Reading the interface between a nanobody and MsrA

A leucine on a surface loop, flanked by a lysine and two threonines, marks the site where this nanobody meets its target, the bacterial peptide methionine sulfoxide reductase MsrA. Every structure and binding outcome here is a computer prediction, not a measurement.

Target: MKKAYFAGGCFWGVEHLMKKIPGVLDVFSGYMGGHIDNPSYEQVCTKLTGHIETVEVVYDETKVDFTTLAKAFFEIHDPSQEGGQGPDMGPQYISAIFYNNESEKECAEDLIKILESSGLNVVTELIPVKTFWKAEEYHQNYYTKTGKTPYCHTYKKRF

Starting nanobody: QVQLVETGGGLVQTGGSLRLSCKASGRTDDIAVMGWFRQAPGKERDFVAKIVWSDDTTTYADSVKGRFTISRDNASNMVYLLMNNLKPEDTAVYYCAASIWVLRRGRRSYYESYWGQGTQVTVSS

Residues are numbered sequentially along each chain, not by an antibody scheme. That leucine is the target's Leu48, and the starting binder surrounds it with Val33, Phe37 and Ala97, while the binder's CDR3 loop reaches toward the target's Glu82 and Glu125. All substitutions are in the binder. Each mutant is built on and compared with the incumbent, the best design so far.

What happens to binding with glycine 35 to arginine, arginine 108 to tyrosine and tyrosine 111 to aspartate? Prediction: it gets much weaker. In the incumbent, Gly35 of CDR1 grazes the target's Leu48, while in CDR3 Arg108 brushes the target's Glu82 and Tyr111 rests on its Gly90 and Pro91. The mutant finds no reliable pose. Crowding by Arg35 is plausible, but the three effects cannot be separated.

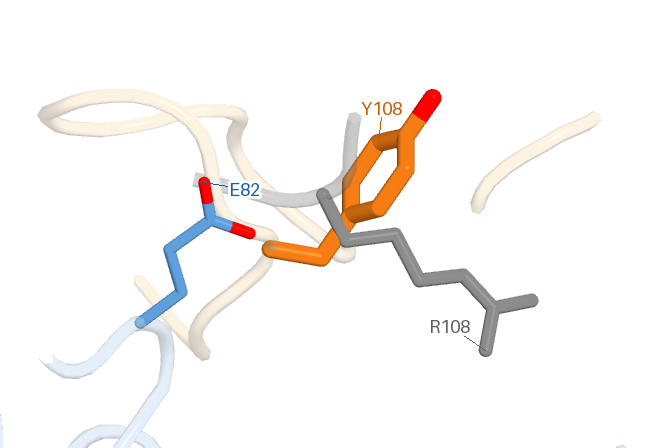
Arginine 108 to tyrosine near the target's Glu82, overlaid on the incumbent's pose, with old side chains gray, new ones orange and target residues blue. The close-ups each come from a single predicted structure, whose polar contacts are dashed; only those that persist from model to model count as bonds in the text.

Would serine 99 to aspartate, tyrosine 110 to isoleucine and tyrosine 111 to lysine, all in CDR3, hurt binding? Prediction: yes, badly. Ser99 had hydrogen-bonded to the backbone of the target's Lys47, and the tyrosines had covered its Glu125, Gly90 and Pro91. With all three replaced, no dependable complex emerges, and none can be blamed individually.

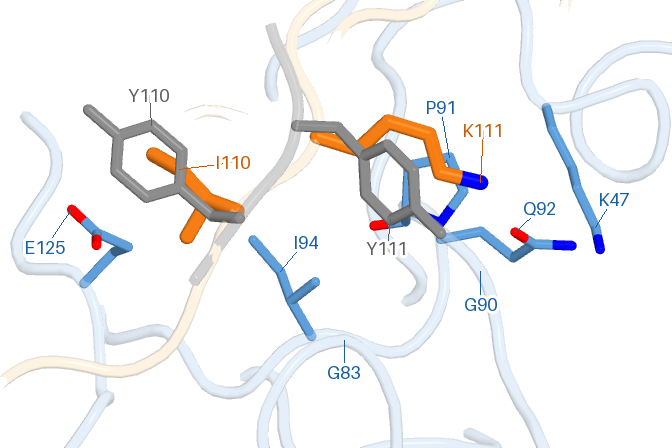
Tyrosine 110 to isoleucine and tyrosine 111 to lysine, overlaid on the incumbent's pose near the target's Gly90, Pro91 and Glu125.

Would alanine 32 to aspartate, valine 52 to glutamate and leucine 103 to isoleucine change binding? Prediction: yes, it becomes stronger. None of the old residues held a steady contact. Now Asp32 in CDR1 and Glu52 in CDR2 both form salt bridges with the target's Lys47, while Ile103 in CDR3 still has no partner. The binder's Tyr111 also extends onto the target's Gly83 and Ile94. Charge pairing is the likely benefit, though no substitution is tested alone. All three carry forward in the new incumbent.

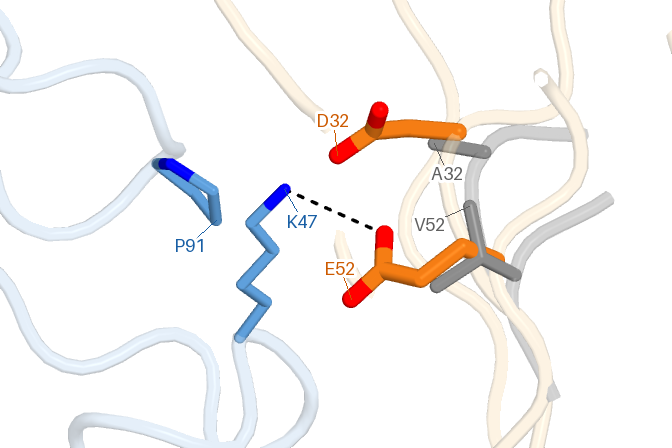
Alanine 32 to aspartate and valine 52 to glutamate, with the target's Lys47 and Pro91.

Is there any benefit from tyrosine 110 to lysine? Prediction: yes, binding improves. The tyrosine only packed against the target's Glu125. Lysine keeps that packing and adds a salt bridge, as suits a long, positively charged side chain facing a carboxylate. Lys110 joins the incumbent.

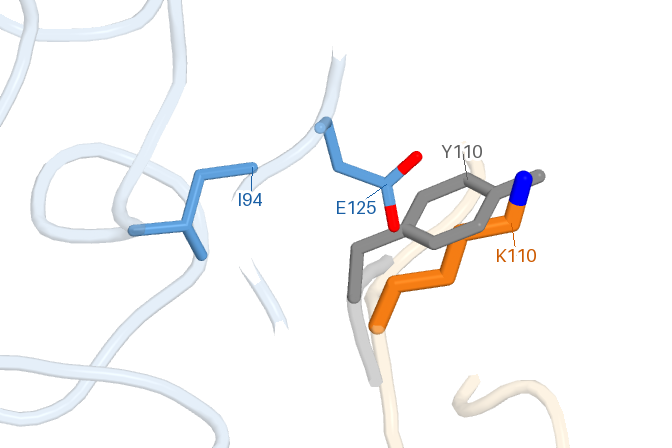
Tyrosine 110 to lysine, with the target's Ile94 and Glu125.

Is serine 109 to threonine a neutral change? Prediction: yes, roughly neutral. This CDR3 serine skims the target's Glu82 and Val123, and threonine skims its Val123 and Glu125. The extra methyl group apparently finds little to grip, and Ser109 stays.

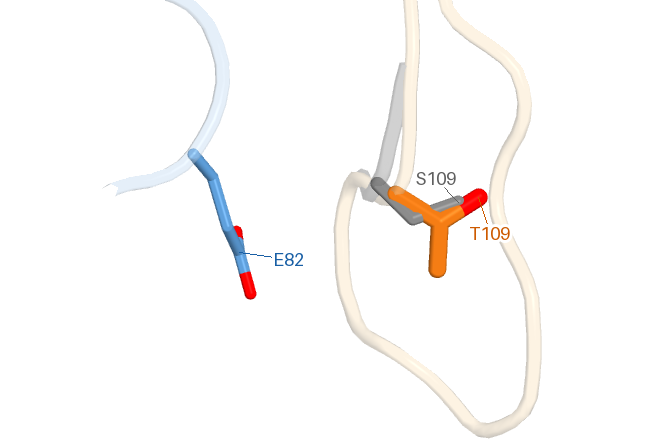
Serine 109 to threonine, with the target's Glu82.

What happens with glycine 35 to serine, serine 99 to threonine and arginine 107 to tyrosine? Prediction: binding weakens greatly, and no convincing pose remains. Gly35 and Ser99 had only glancing contacts around the target's Leu48, whereas Arg107 in CDR3 formed a salt bridge with its Glu82. Tyrosine cannot supply that charge, although the other substitutions may share the blame.

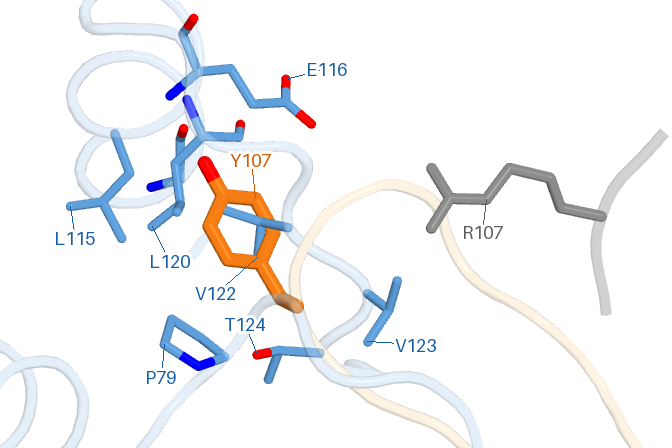
Arginine 107 to tyrosine, overlaid on the incumbent's pose near target residues including Pro79, Val122, Val123 and Thr124.

Would tyrosine 111 to phenylalanine hurt the binder's grip? Prediction: no, there is likely no real effect. Both rings lie on the target's Gly83, Gly90, Pro91 and Ile94, so the hydroxyl seems dispensable. The incumbent keeps its tyrosine.

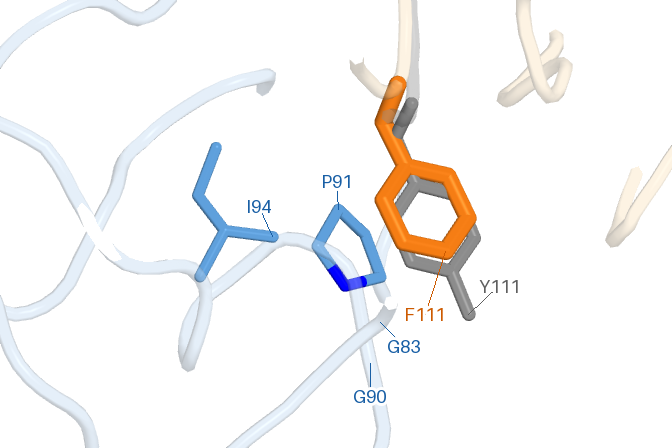
Tyrosine 111 to phenylalanine, with the target's Gly83, Gly90, Pro91 and Ile94.

Would aspartate 32 to serine, lysine 110 to proline and serine 113 to aspartate leave binding any different? Prediction: yes, far weaker, with no trustworthy pose. The first two remove salt bridges to the target's Lys47 and Glu125, and proline may also distort CDR3. The third puts a charge where serine hydrogen-bonded to the target's His35 and Leu48 backbone. Any of these could contribute.

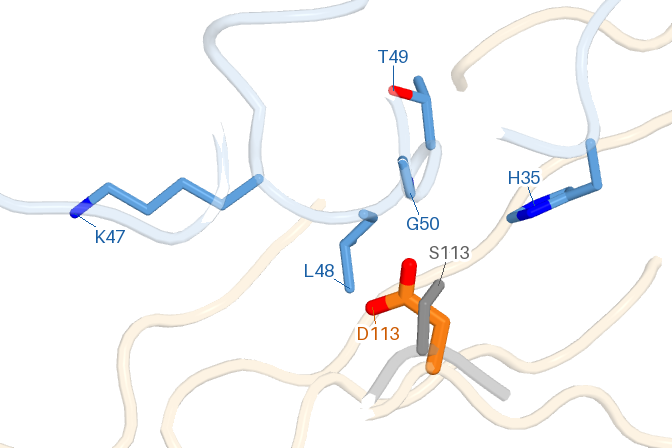
Serine 113 to aspartate, with the target's His35 and its loop from Lys47 to Gly50.

Does arginine 104 to lysine bring any benefit? Prediction: no benefit, and little if any harm. The CDR3 arginine forms a salt bridge with the target's Glu125, while lysine makes no lasting contact. That bridge seems expendable, perhaps because the binder's Lys110 already pairs with the same glutamate. The incumbent is unchanged.

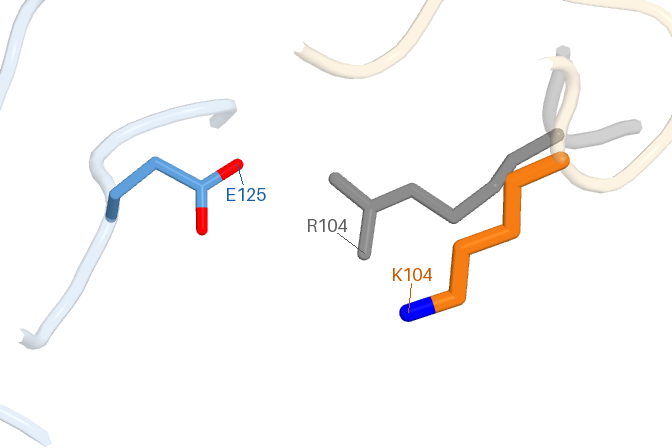
Arginine 104 to lysine, with the target's Glu125.

Is serine 113 to valine neutral for binding? Prediction: no, it is beneficial. This CDR3 position trades hydrogen bonds with the target's His35 and Leu48 for packing against its Leu48, Gly50 and Pro91. In the framework, Phe37 gains contact with the target's Ile36 and Asp46 hydrogen-bonds to its Gln43. Burying a small nonpolar group apparently outweighs the costs, which include the loss of the bridge from the binder's Glu52 and a close approach of its Glu44 to the target's like-charged Asp37. Val113 enters the incumbent.

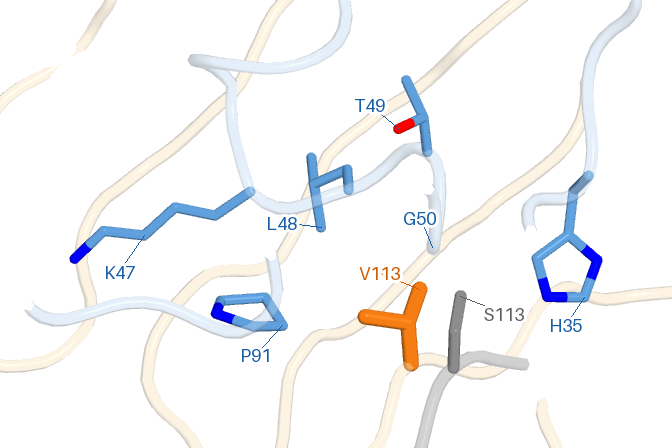
Serine 113 to valine, with the target's His35, Leu48, Gly50 and Pro91.

What happens if we go with lysine 110 to glycine? Prediction: binding gets weaker. Without a side chain, the position loses both its packing and its salt bridge with the target's Glu125, and the binder's Trp101 slips off the target's Glu82. Lysine's charge and reach both probably matter, so it stays.

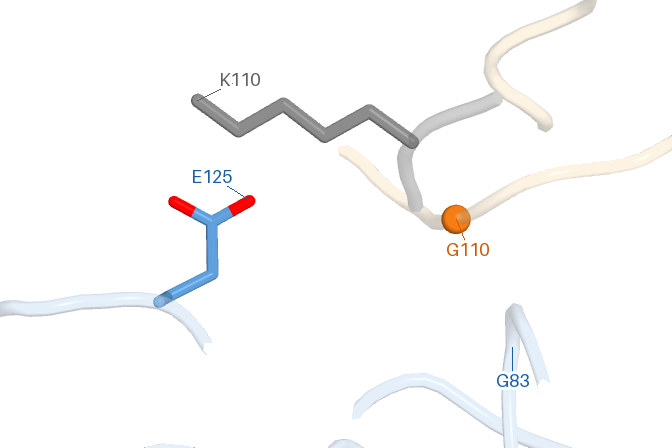
Lysine 110 to glycine, with the target's Gly83 and Glu125.

Would threonine 57 to serine hurt binding? Prediction: no, it makes little difference. Neither residue at this CDR2 position steadily touches the target. A hydrogen bond appears elsewhere, between the binder's Glu44 and the target's Asn38, without evident advantage, and Thr57 remains.

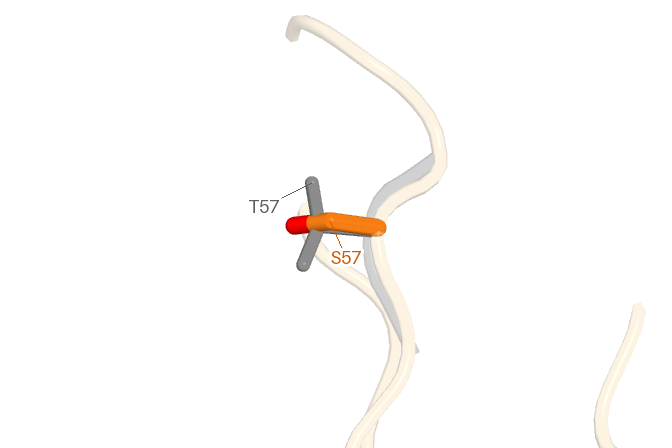
Threonine 57 to serine, with no target residue near enough to draw.

Would tyrosine 111 to glutamate make the binder hold on any differently? Prediction: no, essentially no differently. Glutamate gives up the ring's contacts with the target's Gly83 and Gly90, keeps Pro91 and forms a salt bridge with its Lys47. The binder's Val33 and Trp101 also lose some packing. Gains and losses seem to cancel, so a ring is not essential here, though the incumbent retains it.

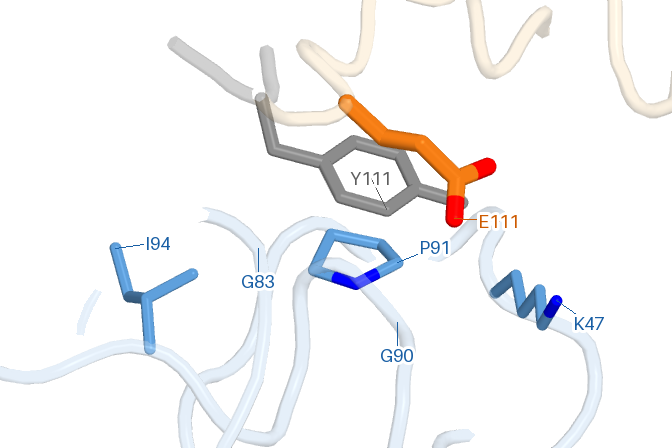
Tyrosine 111 to glutamate, with the target's Lys47, Gly83, Gly90 and Pro91.

Is anything gained from serine 109 to lysine? Prediction: no real gain or loss. Although the target's Glu82 is close, lysine merely brushes it, as serine did. Opposite charges can be neighbors without pairing, and the substitution is not kept.

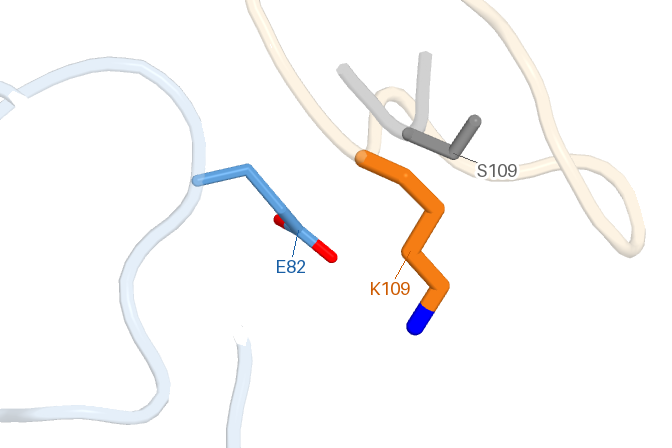
Serine 109 to lysine, with the target's Glu82.

Is valine 113 to isoleucine a neutral change? Prediction: no, it is detrimental. Isoleucine still packs against the target's Pro91 and reaches its His35, but loses its Leu48 and Gly50. The binder's Phe37 also parts from the target's Ile36. One extra carbon seems too much for this space, and valine stays.

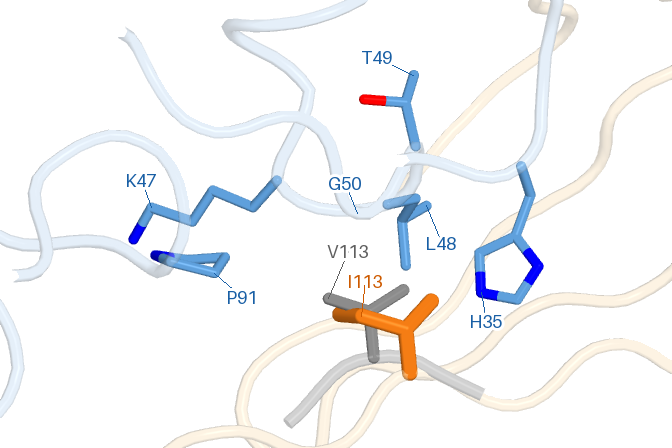
Valine 113 to isoleucine, with the target's His35, Leu48, Gly50 and Pro91.

What happens to binding with glycine 35 to tyrosine? Prediction: it becomes much weaker. Where glycine scarcely met the target's Leu48, tyrosine packs against it and hydrogen-bonds to the backbone of the target's Thr46. But the pose shifts, pulling the binder's Val33 off that leucine and its Phe37 off the target's Ile36 and Thr49. Glycine probably leaves room the target needs, which would fit the poor showing of the mutants containing Arg35 or Ser35.

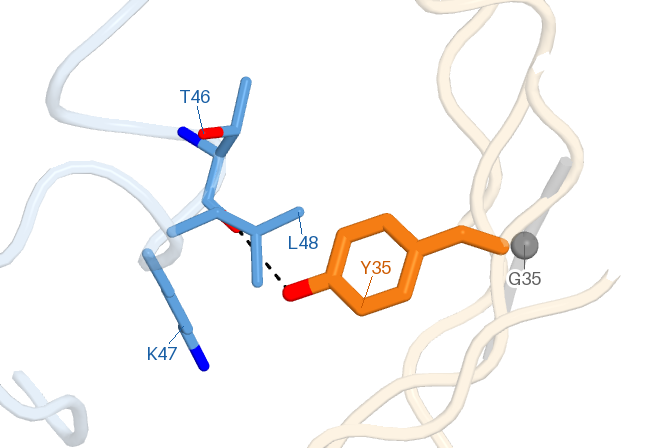
Glycine 35 to tyrosine, with the incumbent overlaid on the mutant's pose beside the target's Thr46, Lys47 and Leu48.

Would serine 99 to threonine, serine 109 to threonine and lysine 110 to glycine hurt binding? Prediction: yes, they weaken it. Both serines had only slight contacts. Thr99 now hydrogen-bonds to the target's Lys47 backbone and packs on its Pro91, and Thr109 meets its Val123, but Gly110 forfeits the salt bridge to its Glu125. Since that glycine is unfavorable alone, it is the likeliest cause, and the threonines do not make up for it.

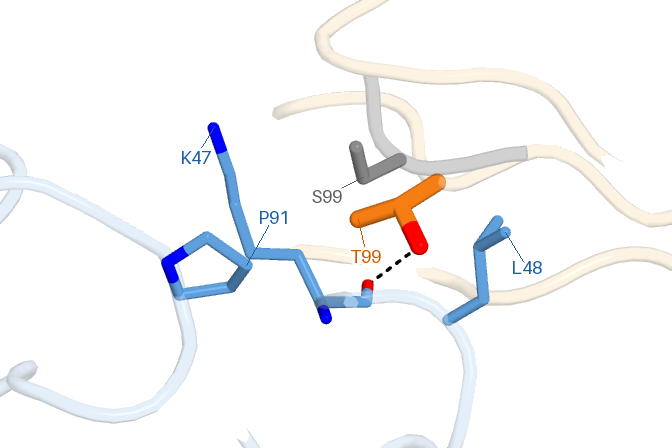
Serine 99 to threonine, with the target's Lys47, Leu48 and Pro91.

The best design is therefore the incumbent carrying Asp32, Glu52, Ile103, Lys110 and Val113. It is predicted to bind far better than the starting nanobody, through a confidently modelled interface.

Final nanobody: QVQLVETGGGLVQTGGSLRLSCKASGRTDDIDVMGWFRQAPGKERDFVAKIEWSDDTTTYADSVKGRFTISRDNASNMVYLLMNNLKPEDTAVYYCAASIWVIRRGRRSKYEVYWGQGTQVTVSS

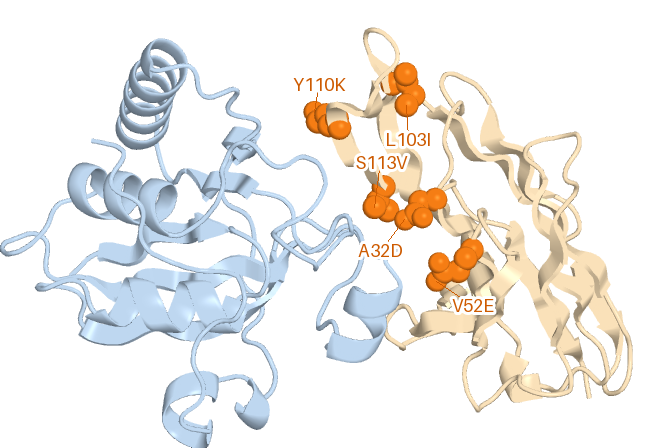
The whole final complex, with the target pale blue, the binder pale orange and side chains that differ from the start as orange spheres.

The predictions favor a snug nonpolar surround for the target's Leu48, supplied by the binder's Val33, Phe37, Ala97 and Val113, with glycine leaving space at binder position 35. In the framework, Arg45 and Trp115 engage the target's His35 and Ile36, and Phe47 covers its Thr46, though these are never varied. Binder position 111, over the target's Pro91, accepts either an aromatic ring or glutamate.

Around this core, the predictions favor complementary charges. The binder's Lys110 facing the target's Glu125 is the best supported, while Asp32 facing the target's Lys47 and Arg107 facing its Glu82 are tested only in combinations. The substitutions tried singly at binder positions 57, 104 and 109 offer little. The things to avoid are bulk at position 35, stripping the side chain from position 110, and going beyond the size of valine at position 113.